User: An isoleucine on a helix lies within the site of interest on my target, a type II toxin-antitoxin system RelE/ParE family toxin. What does this surface want from an 85-residue minibinder?

Target: MTVVYHPDFAADVRRFASQYGTISVRLDHRFRLEVDEAIAVIKDNPTSAGHFLNTGSLVLREVRRRNLYIFPFFVLYGLTETHLVFGSLIPSASDPLTWLNRFSDATGS

Starting binder: GISERELINILSEYLQLRSKVKRKEKSGEVKISPEQRRRLRKLQRAHQKAVQRWRKSEEQAQEAMEALAKRARELIKYYKELLAQ

Modelled complex:
Amino acid sequence: MTVVYHPDFAADVRRFASQYGTISVRLDHRFRLEVDEAIAVIKDNPTSAGHFLNTGSLVLREVRRRNLYIFPFFVLYGLTETHLVFGSLIPSASDPLTWLNRFSDATGS
Amino acid sequence: GISERELINILSEYLQLRSKVKRKEKSGEVKISPEQRRRLRKLQRAHQKAVQRWRKSEEQAQEAMEALAKRARELIKYYKELLAQ
């Protein structure tokens, strides 16, 4: 399975880690480690590592989320038959459906 | 006391709100009066003092852990010598 990172996913990680860094460099580092761990678990278990999202779309049926451990964020990722796509890192209180456009033009999201 | 998870949740909420207000002030959706700015600065100063106290406590805890490890390693070496005699 080919792994793809949306450019905005990397930007999300940098942005939020930098915010924690304004408090302490240790929080920045711990946040990044939790993101890396979540990515690794998802890559090892792409169909079972997270929770399926009901998108209401017949085309975008394989979008999933996985919460980080301590930090209140989740990784939003999508699956096709051939690709694993890391789309967003977003706060847990946010509506994950607002980032669906990172996965497909066919969704109308 | 509060747990590490509770602290991180609190800090995360603070950071998200800080970012949101900054964005909305730049766009004109939020206007901050001089009095509100003064109150915000006071709260920010108190927060910064708490951050510095917290950082110092972490440094002291790290130094203590390193000292404990050093003394334990010395004992390990000596017990290994005793077992070898």

Expert: Single and paired substitutions can probe that, each design being compared with its parent, the best so far. All structures and binding effects here are computed, not measured.

User: The binder's Arg5, in helix 1, hydrogen-bonds to the backbone of target Tyr69 and rests against Ile70. Is Arg5Lys predicted to reduce binding?

Expert: No, predicted binding holds, and the parent stays. Lysine keeps the hydrogen bond but leaves Ile70, suggesting that this packing adds little.

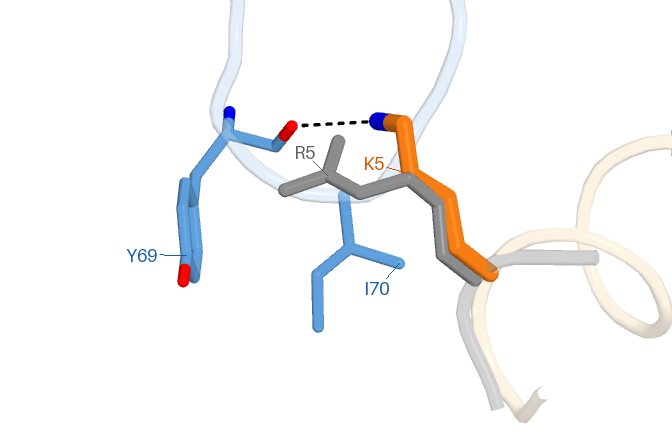
Arg5Lys beside target Tyr69 and Ile70, with the old side chain gray, the new one orange and target residues blue. Dashes in these pictures mark polar contacts in a single prediction; a bond that most other predictions lack is treated as absent in the text.

User: Binder Glu4, also in helix 1, forms a salt bridge with target Arg30. Does Glu4Tyr strengthen the modelled hold?

Expert: No, modelled binding stays roughly where it was, so Glu4 remains. Tyrosine hydrogen-bonds to Arg30 and lies against it and target Ile70. That may offset the lost salt bridges, here and between binder Glu58 and target Arg26.

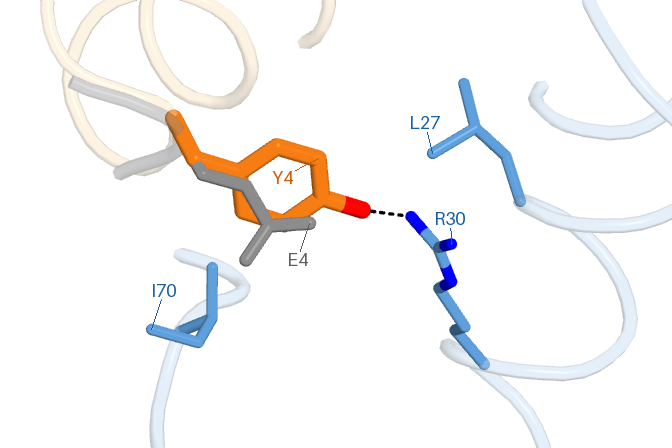
Glu4Tyr with target Leu27, Arg30 and Ile70.

User: Leu15 in binder helix 1 nestles against target Gln19, Tyr20 and Ile23. Should Leu15Tyr be considered a predicted gain-of-binding variant?

Expert: No, it is predicted to lose binding heavily and is dropped. No reliable pose emerges, perhaps because a rigid, hydroxyl-bearing ring fits poorly where leucine sits.

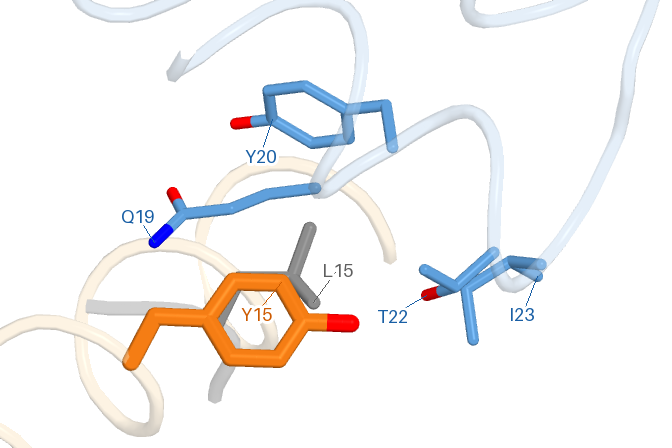
Leu15Tyr with target Gln19, Tyr20, Thr22 and Ile23.

User: Ile8, on the same helix, contacts target Leu27, Ile70 and Phe71. Does Ile8Ser reduce computed binding?

Expert: Yes, computed binding falls sharply, and Ile8 stays. The binder cannot be placed with confidence. Small, polar serine probably leaves this hydrophobic patch uncovered.

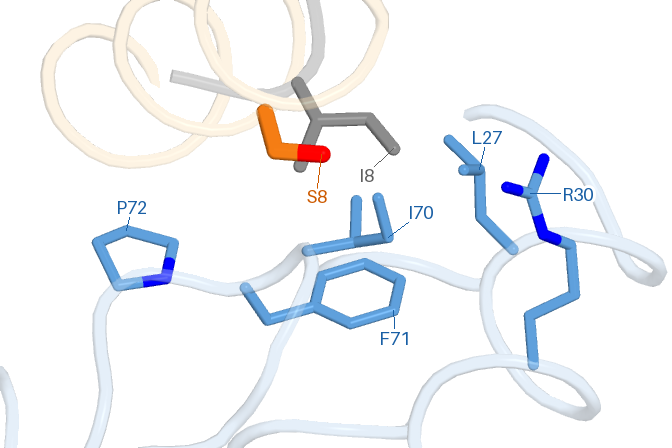
Ile8Ser with target Leu27, Arg30, Ile70, Phe71 and Pro72.

User: Does Leu15His, replacing the leucine against target Gln19, Tyr20 and Ile23, strengthen the predicted hold?

Expert: No, predicted binding gets much weaker, and the parent stands. The pose is uncertain, but a polar ring is plausibly a poor substitute for leucine's branched, oily side chain.

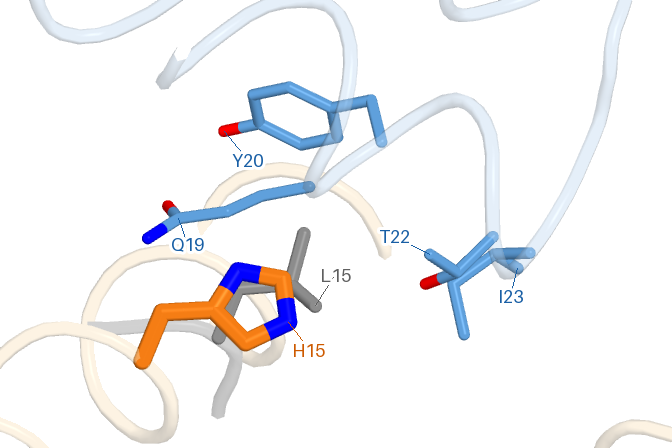
Leu15His with target Gln19, Tyr20, Thr22 and Ile23.

User: Glu4Asn removes the charge paired with target Arg30. Should it count as a predicted gain?

Expert: No, it is predicted to be neutral and is not kept. Asparagine only grazes Arg30, while binder Arg55 gains contact with target Ser24. Glutamate's salt bridge appears dispensable.

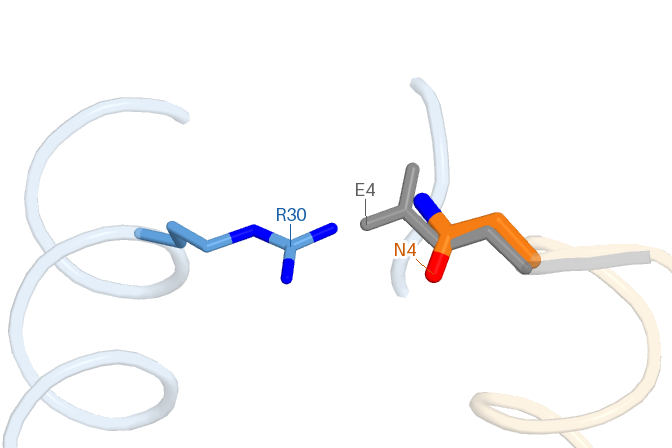
Glu4Asn with target Arg30.

User: Glu4Asp shortens that same partner of Arg30. Is it expected to reduce binding?

Expert: No, it increases predicted binding and becomes the parent. The salt bridge persists, and binder Arg55 meets target Ser24. Since that contact also appears with asparagine, the likelier benefit is a charge held on a shorter, less flexible side chain.

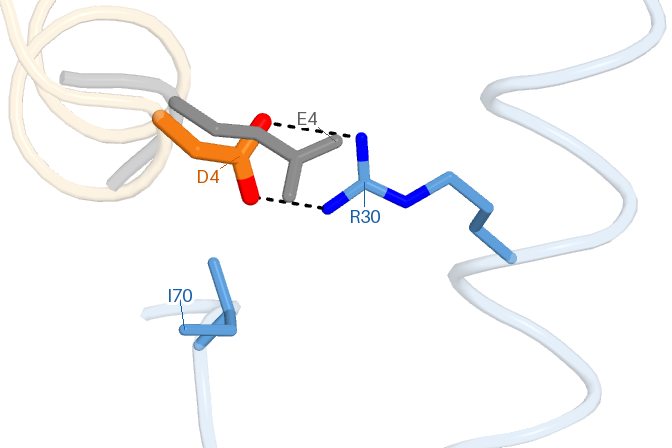
Glu4Asp with target Arg30 and Ile70.

User: With Asp4 in place, binder Leu15 still touches target Gln19, Tyr20 and Ile23. Does Leu15His strengthen modelled binding in this parent?

Expert: No, modelled binding again gets far weaker, so leucine stays. No dependable pose appears, suggesting that Asp4 cannot make up for disturbed packing here.

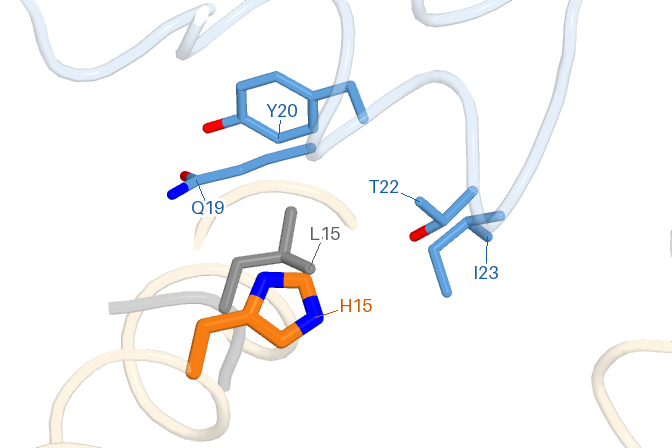
Leu15His near target Gln19, Tyr20, Thr22 and Ile23.

User: Trp54, in binder helix 2, leans on target Leu27. Is Trp54Phe a predicted gain-of-binding variant?

Expert: Yes, it gains predicted binding and is carried forward. Phenylalanine sits against target Ile23 and Ser24. Binder Arg55 trades its Ser24 contact for hydrogen bonds to the backbone of target Thr22 and Ile23, and binder Glu58 hydrogen-bonds to Ser24. The smaller ring may let helix 2 settle more snugly.

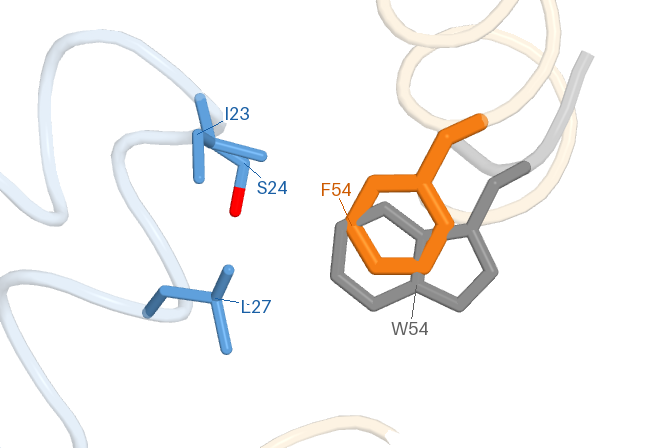
Trp54Phe with target Ile23, Ser24 and Leu27.

User: Lys22, in binder helix 1, makes no lasting target contact. Does Lys22Arg reduce predicted binding?

Expert: No, binding is predicted to hold, and the parent is unchanged. Arginine finds no steady partner either, which probably explains it.

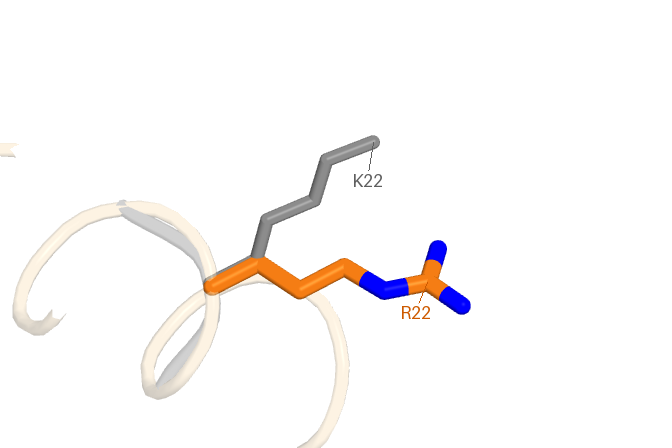
Lys22Arg, with no target residue near enough to draw.

User: In helix 1, binder Ser12 hydrogen-bonds to target Tyr20 and touches Pro72, while binder Gln16 touches target Pro91. Does Ser12Thr + Gln16Leu strengthen the computed hold?

Expert: Yes, computed binding strengthens, and both join the parent. Threonine keeps serine's contacts and adds target Phe73, while leucine keeps Pro91 and reaches target Phe16. Extra nonpolar surface probably suits these aromatic residues, though neither substitution can be credited alone.

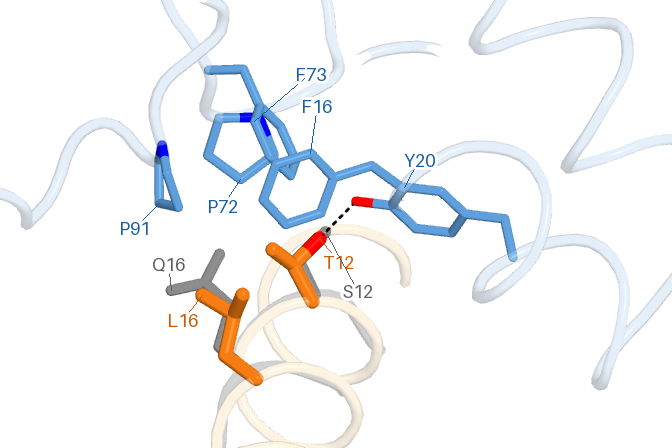
Ser12Thr + Gln16Leu with target Phe16, Tyr20, Pro72, Phe73 and Pro91.

User: Glu58, in a binder loop, hydrogen-bonds to target Ser24 and lies against Arg26. Should Glu58Phe be considered a predicted gain?

Expert: No, it loses much of its predicted binding and is discarded. Phenylalanine still touches Arg26 but lacks the hydrogen bond. A bulky, uncharged ring may suit this polar spot poorly, though the contacts alone do not explain so large a loss.

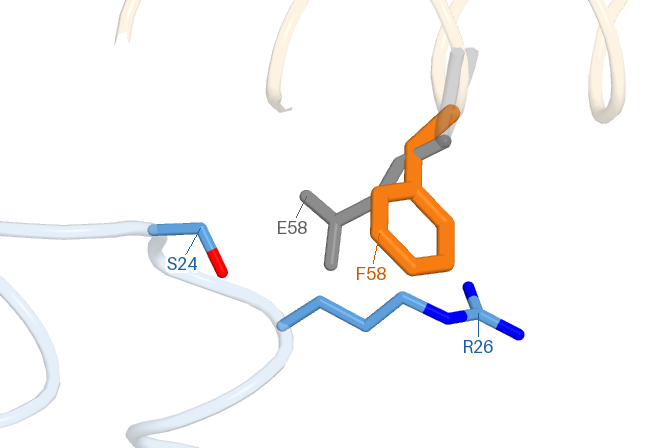
Glu58Phe with target Ser24 and Arg26.

User: Binder Asp4 pairs with target Arg30, and binder Leu16 contacts target Phe16 and Pro91. Does Asp4Lys + Leu16Trp reduce modelled binding?

Expert: Yes, modelled binding drops steeply, and neither is kept. Lysine puts a positive charge beside Arg30, and tryptophan makes no steady contact. Binder Ser19 also loses a hydrogen bond to target Gln19, and binder Phe54 loses a contact with target Leu27. Repulsion, excess bulk or both could be responsible.

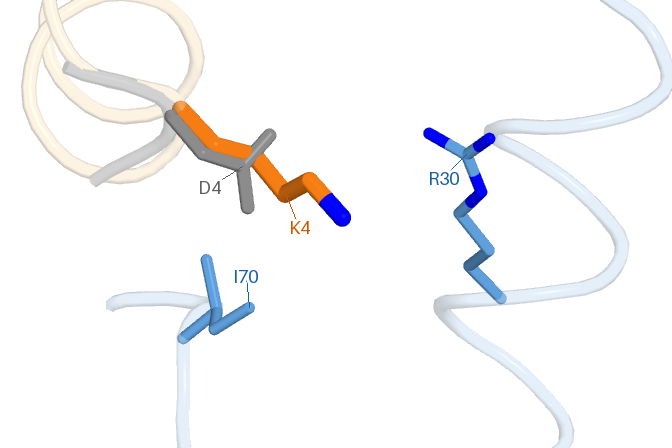
Asp4Lys with target Arg30 and Ile70.

User: Gln60, in the binder loop, has no stable target contact. Does Gln60Gly strengthen the predicted hold?

Expert: Yes, predicted binding strengthens, making this the parent. Glycine has no steady contact itself, but binder Phe54 gains a backbone hydrogen bond to target Arg26, while binder Glu58 loses its bond to target Ser24. Glycine's backbone freedom may let the loop rearrange around Arg26.

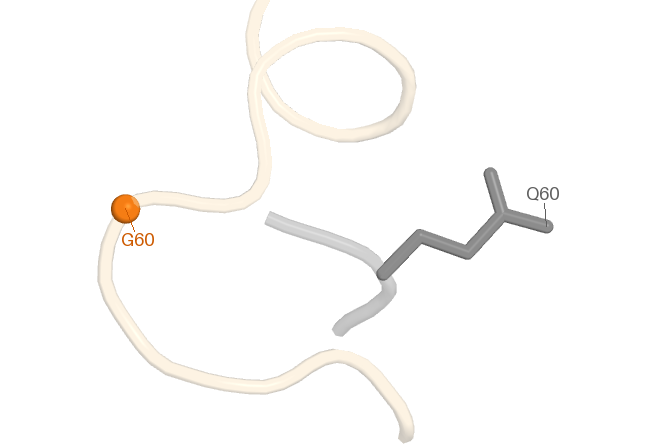
Gln60Gly, with the old binder laid onto the new pose and no target residue near enough to draw.

User: Asp4Glu lengthens the side chain bridging to target Arg30 again. Is it a predicted gain?

Expert: No, the prediction is neutral, and Asp4 stays. Glutamate makes no lasting contact, while binder Ile8 picks up target Leu27, possibly compensating. Aspartate's earlier advantage seems to depend on the surrounding design.

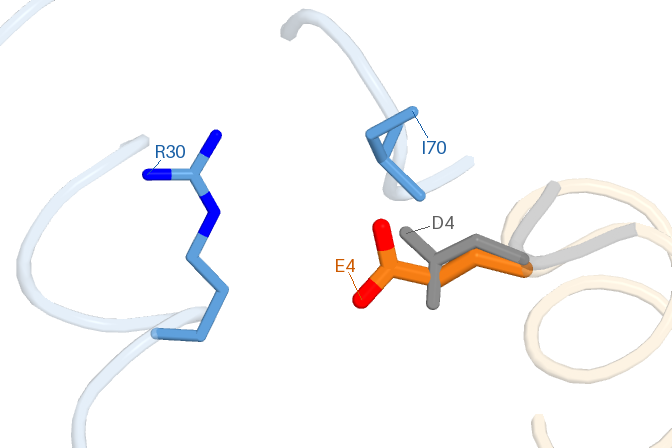
Asp4Glu with target Arg30 and Ile70.

User: Binder Glu59, in the loop, rests on target Arg26, and binder Lys77, in helix 3, has no steady target contact. Does Glu59Pro + Lys77Ala reduce computed binding?

Expert: No, computed binding holds, and the parent is retained. Proline only brushes Arg26, and alanine finds no partner. Neither original side chain seems essential, unless their effects cancel.

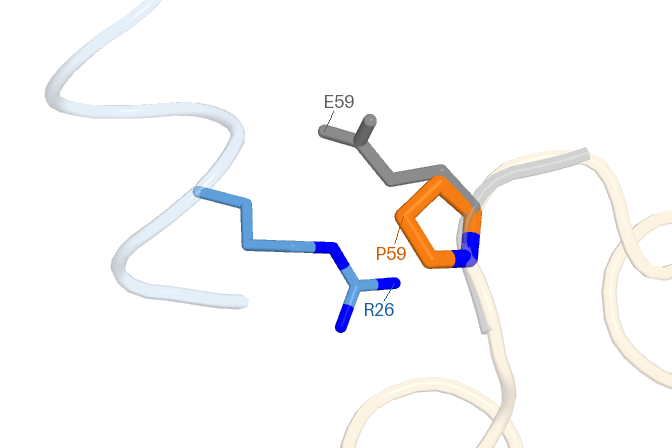
Glu59Pro with target Arg26.

User: Binder Leu15 meets target Gln19, Tyr20 and Ile23, and Val51 in binder helix 2 also touches Ile23. Does Leu15Trp + Val51Leu strengthen the modelled hold?

Expert: No, modelled binding gets weaker, and the pair is dropped. Both positions keep their partners, and binder Ile8 gains target Tyr20 and Leu27. However, binder Arg18 and Ser19 lose their hydrogen bonds to target Thr22 and Gln19, and binder Phe54 leaves target Ser24. Added bulk at either position may shift the helices.

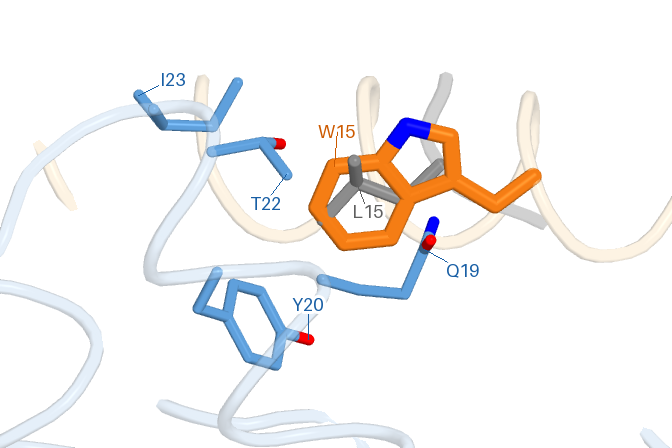
Leu15Trp with target Gln19, Tyr20, Thr22 and Ile23.

User: Which design comes out best overall?

Expert: The one carrying Glu4Asp + Ser12Thr + Gln16Leu + Trp54Phe + Gln60Gly. It is predicted to bind far better than the start, with a confidently modelled interface.

Its sequence: GISDRELINILTEYLLLRSKVKRKEKSGEVKISPEQRRRLRKLQRAHQKAVQRFRKSEEGAQEAMEALAKRARELIKYYKELLAQ

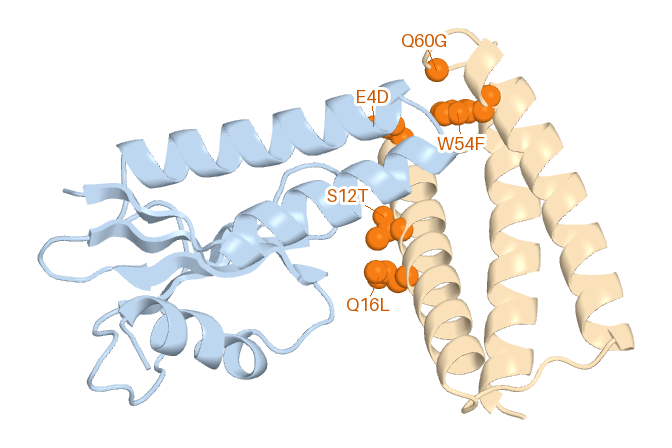
The whole final complex, with the target pale blue, the binder pale orange and side chains that differ from the start as orange spheres.

User: So what does this target want from a binder?

Expert: The predictions favor a helix with closely fitting aliphatic side chains: Ile8 against target Ile70 and Phe71, Leu11 against Ile23, and Leu15 against Gln19, Tyr20 and Ile23. Binder Thr12 and Leu16, favored as a pair, hydrogen-bond to target Tyr20 through the threonine and extend the packing over Pro72, Phe73 and Pro91.

On helix 2, they favor phenylalanine over tryptophan at position 54, with binder Arg55 bonding to the target backbone, followed by glycine at 60 in the loop that passes target Arg26. Binder position 4 is more tolerant, though aspartate opposite target Arg30 can help.

They disfavor serine at binder position 8, tyrosine or histidine at 15, and phenylalanine at 58. Lysine at 4 with tryptophan at 16, and tryptophan at 15 with leucine at 51, are disfavored as pairs.